# Reading an antibody interface on a helix-turn-helix protein

The target is a helix-turn-helix domain-containing protein from Pseudomonadota. Its site spans a helix bearing Glu62, Lys63 and Ser64, a loop at Gly65, and strands carrying Glu35, Arg68, Glu70 and His84. The binder is an antibody Fv, numbered sequentially along each chain.

Target sequence: MSMELMVKAMKTKVGNPLRKLVLIKLADNANDMGECWPSYQHIADQCEIGRSTVKVHIRELEKSGLLRREFRRKGELNQSNVFHLALEGGAAPALGGGAADTP

Starting binder: VH: EVKLQESGPGLVAPSQSLSITCTVSGFSLDDYHDNWVRQPPGKGLEWLGMIAQAGNLFYNSALKSRLSISKDNSKSQVFLKMNSLQTDDTARYYCARAEQTDSNYGMDYWGQGTSVTVSS VL: DIELTQSPASLAVSLGQRATISCRASKSLKWVTKNYLFWYQQKPGQPPKLLIYLASKRASGVPDRFWGSGSGTDFTLNIHPVEEEDAATYYCQHDLFFRATFGAGTKLEIK

Predicted complex (target, then binder):
Amino acid sequence: MSMELMVKAMKTKVGNPLRKLVLIKLADNANDMGECWPSYQHIADQCEIGRSTVKVHIRELEKSGLLRREFRRKGELNQSNVFHLALEGGAAPALGGGAADTP
Amino acid sequence: EVKLQESGPGLVAPSQSLSITCTVSGFSLDDYHDNWVRQPPGKGLEWLGMIAQAGNLFYNSALKSRLSISKDNSKSQVFLKMNSLQTDDTARYYCARAEQTDSNYGMDYWGQGTSVTVSS
Amino acid sequence: DIELTQSPASLAVSLGQRATISCRASKSLKWVTKNYLFWYQQKPGQPPKLLIYLASKRASGVPDRFWGSGSGTDFTLNIHPVEEEDAATYYCQHDLFFRATFGAGTKLEIK
């Protein structure tokens, strides 16, 4: 868990309450490098939403440049998503980026 | 055919603002990030910032206080505004698309750039 | 911010020989399995052209005499055999964490 990343996640505009919850859950799981690897089902359970809903919000976080995702193979039977958070202080830039923040 | 075209003012007085429009065709701004990059005469490339597919913004930290990027997906246009220009902001300004979600191609298509001279 | 240092600043290579251009990153550009480093070619009066993505993959239409190698912090662009049309400036670039940085460039001349 990284408290710095959770604070950054709270300050980050994502335009959707459930998407924000998913982002905060990823920050909660992240190490100090900003990496985490929860399954989609684990995120769904912790956020109390459906797995398909988690998948949609993860995709939107990727499209926002807030999240990078790769598959990592661990042995013959395991593949897992590895996530890297790309968080800043959340606010729109001072000179205007407002038109692009709604899903 | 993928195409990006920058349009800007050419000549700007010091302390004034720069506005450049990038008009794109052959792809959707919903599917690609758009980057702004400049190049002073005889010098290297400097990344200015990016607007993501979903609209989130990233800026060069040294220039952040002077930059504003926005887009209008319905017009297929991306906009760059830069305030408080000085003579060392003289450069060719490019827009370039990037795919960073699936394949990570980097900046695979660039406009020709538009030349901006800051002079009194 | 991650710095990219290119070397040499310029080089001259005879036709048919190998050109090797280095890019060193101040922090690792490898995340999980991918190296988030890119190479561009820029000829005078033209915009940059993507050559190599993810350190080692050739962009569409790029001849296989161009290849990238390296991992982590040390990367190279190789050109062999060098042809007349390869006279250009070459830039490395990373986009780790969606913030981009370019190297200062390496000018390749044909002697």
């Amino acid at each position: 868990m990284s408290m710095e990343l959770m604070v950054k996640a709270m300050k980050t505009k994502v335009g959707n309450p459930l998407r924000k919850l998913v982002l905060i859950k990823l920050a909660d799981n992240a190490n100090d490098m900003g990496e985490c690897w929860p399954s989609y089902q684990h995120i769904a359970d912790q956020c109390e939403i459906g797995r398909s809903t988690v998948k949609v919000h993860i995709r939107e976080l990727e499209k926002s440049g807030l999240l990078r995702r790769e598959f990592r193979r661990k042995g013959e039977l395991n593949q897992s998503n590895v996530f890297h958070l790309a968080l800043e202080g959340g606010a729109a830039p001072a000179l205007g980026g407002g038109a692009a923040d709604t899903p | 055919e993928v195409k990006l075209q920058e349009s800007g003012p050419g000549l700007v007085a010091p302390s004034q603002s720069l506005s450049i429009t990038c008009t794109v065709s052959g792809f959707s701004l919903d599917d690609y990030h758009d980057n702004w990059v400049r190049q002073p005469p005889g010098k290297g490339l400097e990344w200015l910032g990016m607007i993501a597919q979903a609209g989130n913004l990233f800026y060069n930290s040294a220039l952040k206080s002077r930059l504003s990027i926005s887009k209008d997906n319905s017009k297929s246009q991306v906009f760059l505004k830069m305030n408080s220009l000085q003579t060392d902001d003289t450069a060719r300004y490019y827009c370039a698309r990037a795919e960073q979600t699936d394949s990570n191609y980097g900046m695979d298509y660039w406009g020709q750039g538009t030349s901006v001279t800051v002079s009194s | 911010d991650i710095e990219l240092t290119q070397s040499p600043a310029s080089l001259a290579v005879s036709l048919g020989q190998r050109a090797t251009i280095s890019c060193r990153a101040s922090k690792s550009l490898k995340w999980v399995t991918k190296n988030y480093l890119f190479w561009y070619q820029q000829k005078p009066g033209q915009p940059p052209k993507l050559l190599i993505y993810l350190a080692s993959k050739r962009a569409s239409g790029v001849p296989d005499r161009f290849w990238g190698s390296g991992s982590g912090t040390d990367f190279t662009l190789n050109i062999h055999p060098v042809e007349e049309e390869d006279a250009a400036t070459y830039y490395c670039q990373h986009d780790l964490f969606f913030r981009a940085t370019f190297g200062a460039g390496t000018k390749l001349e044909i002697k």

All structures and binding effects here are computed predictions; none are measured. Each round is compared with the parent sequence, the best design so far.

## Round 1

Consider heavy-chain A54N. Does it raise, lower or preserve predicted binding?

Result: It lowers it sharply. In CDR-H2, Ala54 nestles against target Lys63 and Ser64, sharing a backbone hydrogen bond with Lys63. The variant cannot be placed reliably. Asparagine may crowd this particular arrangement, but no contacts confirm that.

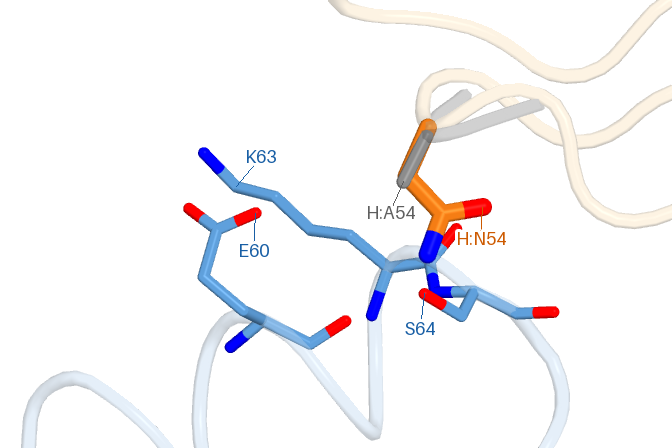
Heavy-chain A54N, laid onto the earlier pose, near target Glu60, Lys63 and Ser64, with the old side chain gray, the new one orange and target residues blue. In every panel, a dashed line is a polar contact in that particular model; the text follows the consensus of the predictions, so the two can differ.

## Round 2

True or false: heavy-chain G55A and F58G with light-chain Y36L would outperform the parent sequence.

Result: False; predicted binding is far worse. In CDR-H2, Gly55 grazes target Ala100 and Phe58 rests on Gly65. In CDR-L1, Tyr36 lies against target Arg68 and hydrogen-bonds to Glu70. Losing two aromatic rings could be costly, but no dependable pose emerges and no replacement can be singled out.

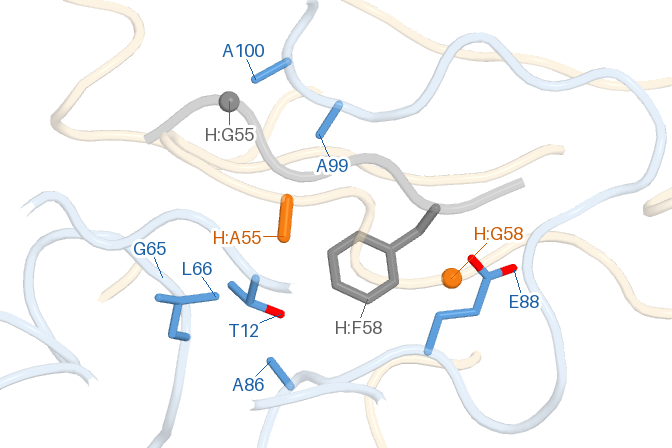
Heavy-chain F58G and G55A near target Gly65, Leu66, Ala86 and Ala100.

## Round 3

Is this binder improved by light-chain F98Y?

Result: It appears not; predicted binding worsens. Phe98, in CDR-L3, packs against target Gly65, Leu67, Arg68 and Ala86. Tyrosine trades the Leu67 packing for a hydrogen bond to its backbone. That bond may not repay the cost of stripping water from the hydroxyl.

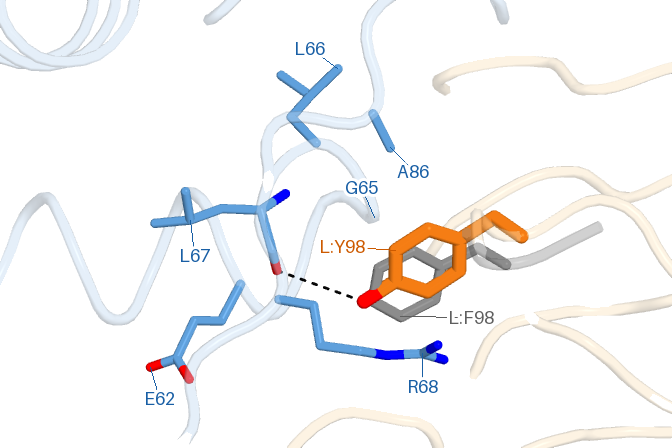
Light-chain F98Y among target Gly65, Leu67, Arg68 and Ala86.

## Round 4

Would heavy-chain H33R and N56G with light-chain F97W hurt the binder's grip?

Result: Yes, they are predicted to weaken it. Heavy-chain Gly56 gives up asparagine's hydrogen bond and packing with target Ser64, a plausible but unisolated cause. The pose moves, and CDR-H1 position 33 skims target Gly65 instead of Lys63. Light-chain Trp97 meets target His84, as phenylalanine does.

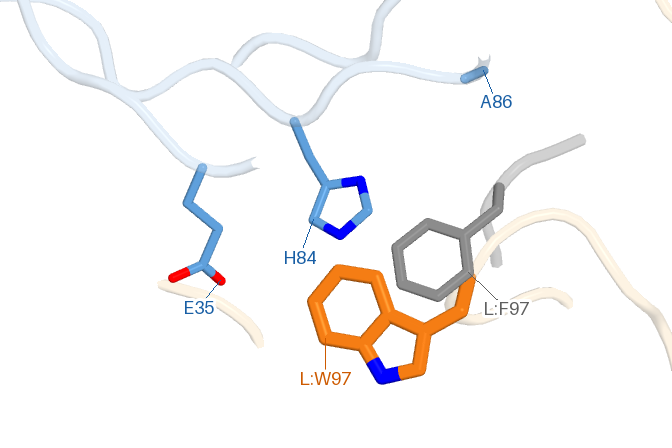
Light-chain F97W beside target Glu35, His84 and Ala86.

## Round 5

Is binding worse or better with heavy-chain H33L?

Result: Better, as modelled, and it joins the parent sequence. His33 only brushes target Lys63, and leucine makes no lasting contact, so the benefit is probably indirect.

As the binder resettles, heavy-chain Gln53 and Asn56 gain hydrogen bonds to the backbones of target Lys63 and Ala86, respectively, and light-chain Phe97 reaches target Met33. Some contacts disappear, including the bond from light-chain Tyr36 to target Glu70.

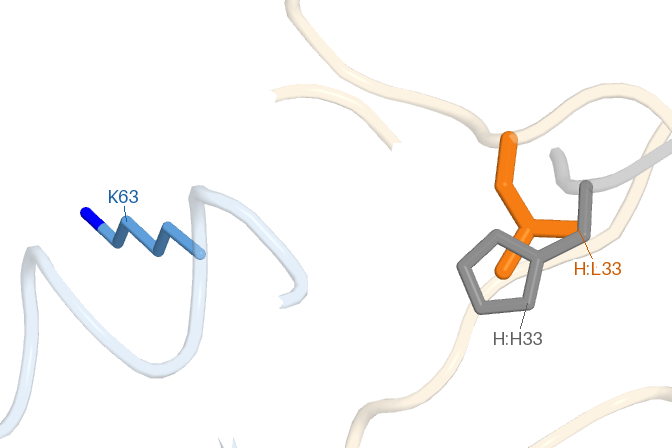
Heavy-chain H33L near target Lys63.

## Round 6

Consider light-chain L96R. Does it raise, lower or preserve predicted binding?

Result: It raises it and is carried forward. Leu96, in CDR-L3, scarcely reaches target Arg68. Arginine forms a salt bridge with target Glu35, a hydrogen bond to His84 and a backbone hydrogen bond to Arg68. Its length and positive charge seem to suit this polar patch.

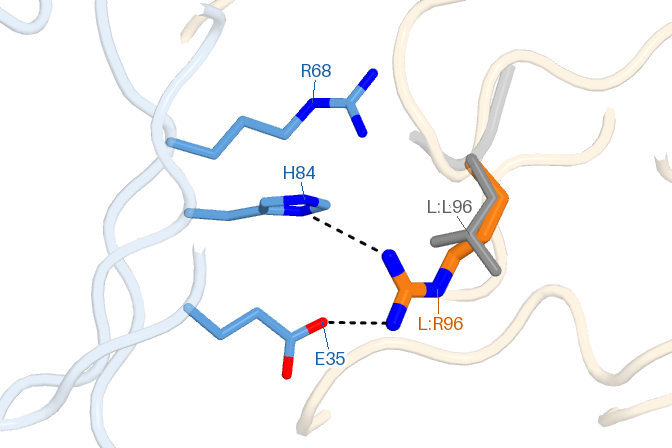
Light-chain L96R with target Glu35, Arg68 and His84.

## Round 7

True or false: light-chain R96G would outperform the parent sequence.

Result: False; it is predicted to underperform. Glycine loses all three of arginine's interactions. The binder moves and picks up contacts elsewhere, but light-chain Tyr36 and Asp95 also lose some with target Arg68. In this parent sequence, arginine appears to steady its neighbours too.

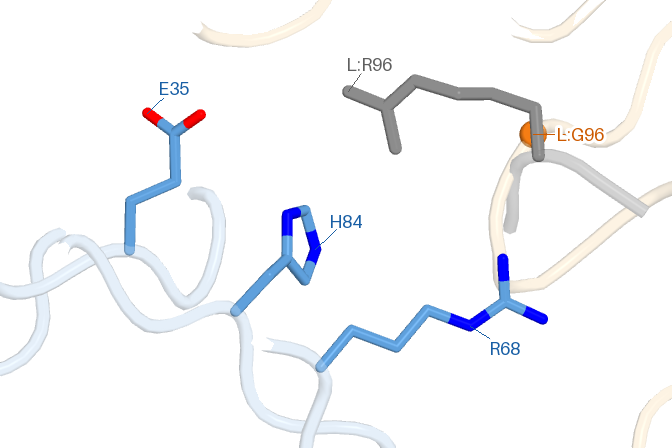
Light-chain R96G beside target Glu35, Arg68 and His84.

## Round 8

Is this binder improved by heavy-chain N56S with light-chain T33I and F97S?

Result: It appears not; predicted binding falls steeply. Heavy-chain Asn56 now hydrogen-bonds to the backbones of target Gly65 and Ala86, and the shorter serine keeps neither bond. Light-chain Ser97 loses the ring's packing on target Met33 and His84. In CDR-L1, Ile33 bonds to target Glu70 through its backbone, lacking threonine's hydroxyl. The individual costs cannot be separated.

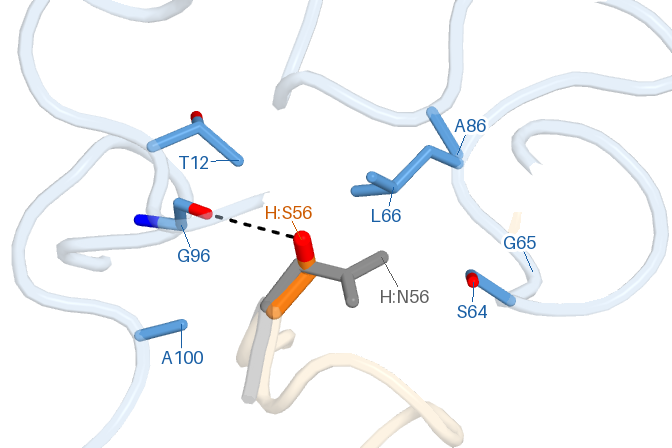
Heavy-chain N56S near target Gly65, Leu66 and Ala86.

## Round 9

Would heavy-chain N56I and N104Y with light-chain F98W hurt the binder's grip?

Result: Yes, weaker binding is expected. Heavy-chain Ile56 still touches target Leu66 but cannot make asparagine's hydrogen bonds. In CDR-H3, Tyr104 turns a faint contact with target Arg68 into packing and a hydrogen bond, while light-chain Trp98 keeps phenylalanine's partners. Position 56 is a suspect, though not tested alone here.

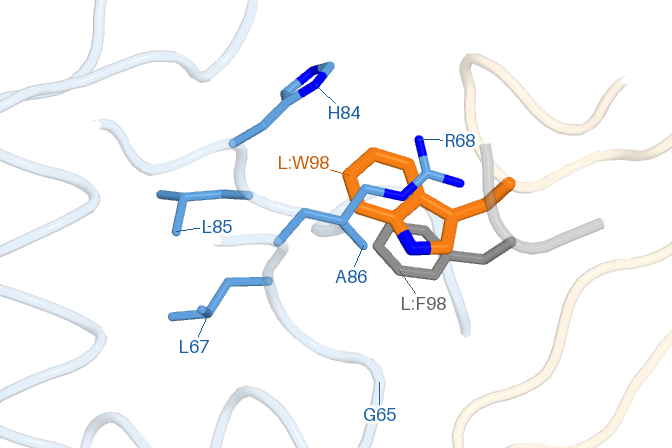
Light-chain F98W among target Arg68, His84, Leu85 and Ala86.

## Round 10

Is binding worse or better with heavy-chain A52N, F58W and Q100V?

Result: Better, by prediction, and all three enter the parent sequence. Where Ala52 hardly touches target Gly65, asparagine hydrogen-bonds to the Ser64 backbone. Trp58 keeps phenylalanine's contacts with target Ala86 and Glu88 and exchanges Leu87 for Leu66. In CDR-H3, Val100 packs on target Lys63, whereas glutamine only skims Arg68.

CDR-H2 also repositions, bringing Ala54 and Asn56 against target Lys13, whose backbone Asn56 now bonds. The credit belongs to the set.

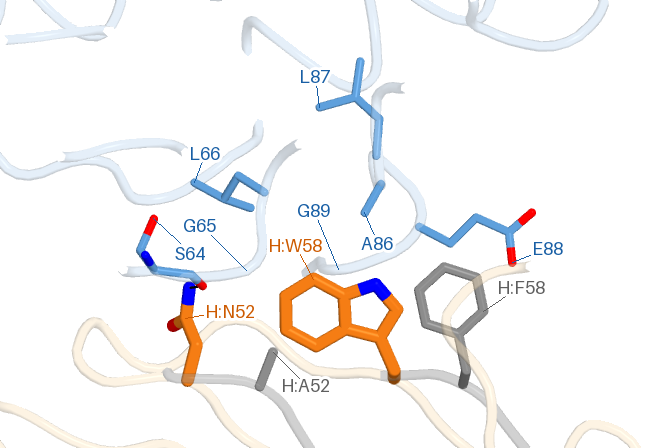
Heavy-chain F58W and A52N near target Ser64, Leu66, Ala86 and Glu88.

## Round 11

Consider heavy-chain N56R. Does it raise, lower or preserve predicted binding?

Result: It lowers it greatly. Arginine leaves target Lys13 and hydrogen-bonds to Thr12 and the backbones of Leu87 and Gly89. Meanwhile, heavy-chain Asn52, Ala54 and Trp58 lose their contacts with target Ser64, Lys13 and Leu66, respectively. Despite its new bonds, the long side chain seems to pull the loop into a poorer fit.

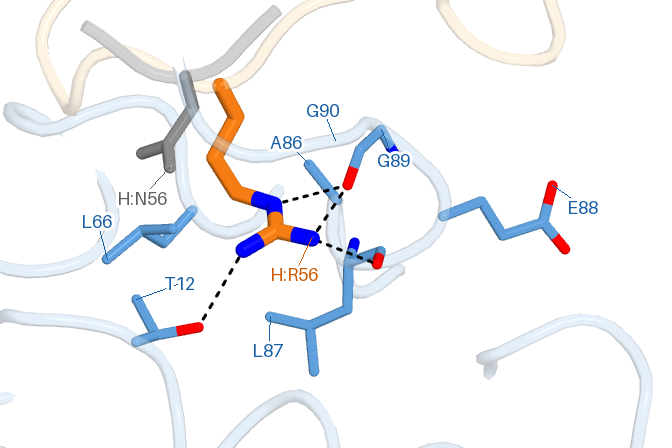
Heavy-chain N56R, with the old binder laid onto the new pose, near target Thr12, Leu66, Leu87 and Gly89.

## Round 12

True or false: heavy-chain Q53N would outperform the parent sequence.

Result: False; the two are predicted to roughly tie, so Gln53 stays. The shorter amide hydrogen-bonds to target Ser64 instead of the Lys63 backbone, and both pack on Ser64. One bond apparently substitutes for the other.

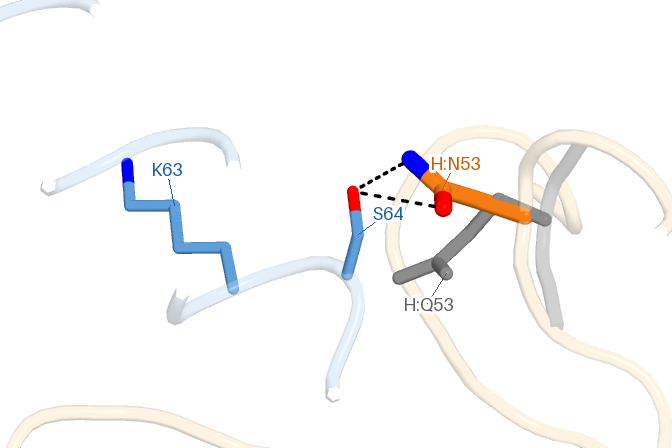
Heavy-chain Q53N beside target Lys63 and Ser64.

## Round 13

Is this binder improved by heavy-chain S103Y?

Result: It appears not; predicted binding barely changes, and serine stays. Ser103, in CDR-H3, hydrogen-bonds to target Glu62 and touches Arg68, while tyrosine holds no stable contact. In the adjusted pose, heavy-chain Thr101 meets target Lys63, perhaps compensating.

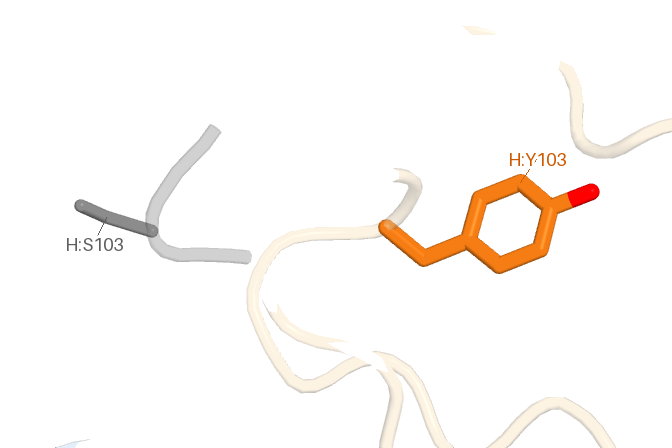
Heavy-chain S103Y, with the old binder laid onto the new pose and no target residue close enough to draw.

## Round 14

Would light-chain T33L hurt the binder's grip?

Result: No, predicted binding holds about steady, and threonine is retained. Leucine loses the hydrogen bond to target Glu70, but neighbouring light-chain Lys34 forms a salt bridge with that residue. Glu70 may simply need a polar partner somewhere in CDR-L1.

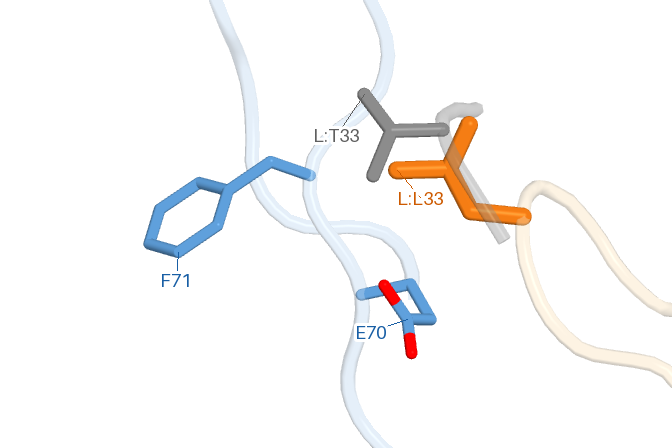
Light-chain T33L near target Glu70 and Phe71.

## Round 15

Is binding worse or better with heavy-chain A54N plus light-chain R96G and F97P?

Result: Neither; the prediction is about the same, and the parent sequence stands. Heavy-chain Asn54 keeps alanine's contact with target Lys13 and adds Val14. Light-chain Gly96 loses arginine's contacts, and Pro97 keeps target His84 but not Met33.

Two of these replacements hurt in earlier predictions, but their surroundings differ now. Position 54 faces another part of the target, and Arg96 already lacks its Glu35 salt bridge and sits near the like-charged target Arg68. That may explain the tolerance, though opposing effects could also cancel.

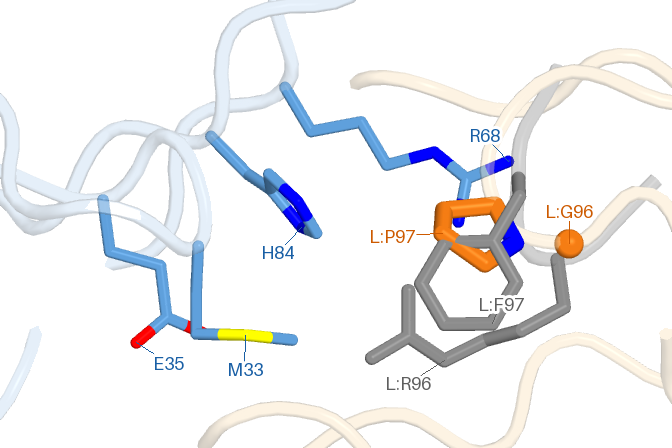
Light-chain F97P and R96G near target Met33, Glu35, Arg68 and His84.

## Round 16

Consider heavy-chain W58Y. Does it raise, lower or preserve predicted binding?

Result: It lowers it. Tyrosine still packs on target Ala86 and adds a hydrogen bond to its backbone, but loses Leu66 and Glu88 as the pose shifts. Tryptophan's broad ring seems worth more than that bond.

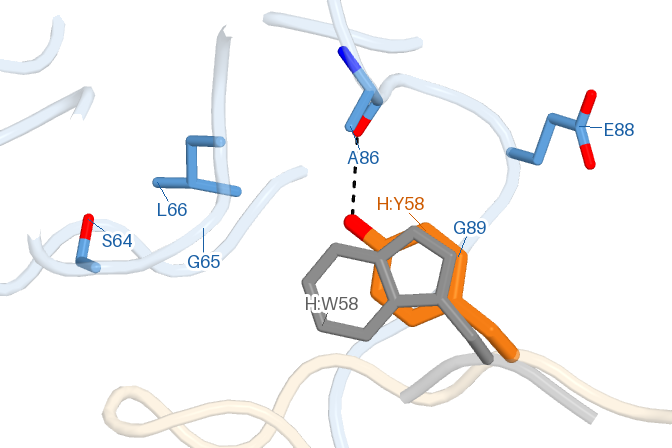
Heavy-chain W58Y among target Leu66, Ala86 and Glu88.

## Round 17

True or false: heavy-chain V100I would outperform the parent sequence.

Result: False; a near tie is predicted, so valine remains. Valine packs on target Lys63, whereas isoleucine only grazes Glu62, Lys63 and Gly65. The extra carbon brings no evident benefit.

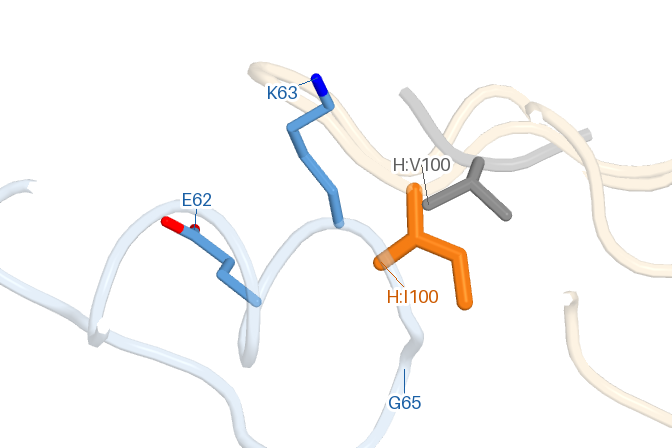
Heavy-chain V100I near target Glu62, Lys63 and Gly65.

## The best design

The best design comes from round 10 and carries heavy-chain H33L, A52N, F58W and Q100V with light-chain L96R. Its modelled interface is confident, and it is predicted to bind far better than the start.

Final binder: VH: EVKLQESGPGLVAPSQSLSITCTVSGFSLDDYLDNWVRQPPGKGLEWLGMINQAGNLWYNSALKSRLSISKDNSKSQVFLKMNSLQTDDTARYYCARAEVTDSNYGMDYWGQGTSVTVSS VL: DIELTQSPASLAVSLGQRATISCRASKSLKWVTKNYLFWYQQKPGQPPKLLIYLASKRASGVPDRFWGSGSGTDFTLNIHPVEEEDAATYYCQHDRFFRATFGAGTKLEIK

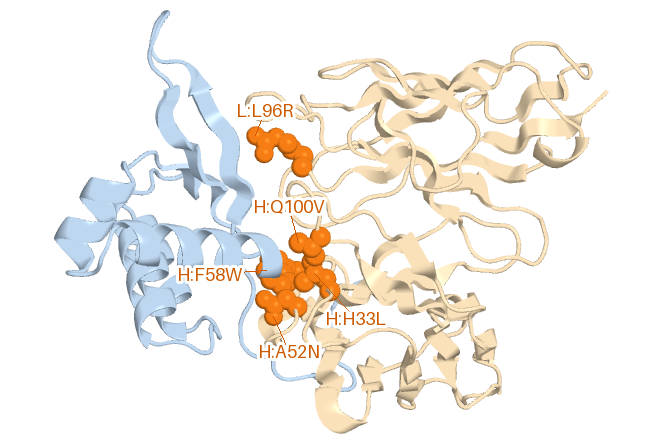
The whole final complex, with the target pale blue, the binder pale orange and side chains that differ from the start as orange spheres.

## What the target wants

In the heavy chain, the predictions favor modest-sized amides at 52, 53 and 56, bonding around target Ser64, Lys63 and Lys13. They favor broad Trp58 across target Leu66, Ala86 and Glu88, and leucine over histidine at 33, probably indirectly. Position 100 accepts valine or isoleucine.

In the light chain, Trp31 spreads across the target's strands, while Asp95 and Arg99 pair with target Arg68 and Glu88; none of these three is varied here. Phe97 and Phe98 pack around target His84, and CDR-L1 supplies a polar partner for Glu70. Arginine is favored at 96, though its value seems to depend on the pose.

The predictions discourage giving up heavy-chain Asn56, since every variant without it fares worse, although only arginine is tested alone. They also discourage tyrosine at heavy-chain 58 or light-chain 98, where a new hydrogen bond comes at the expense of packing.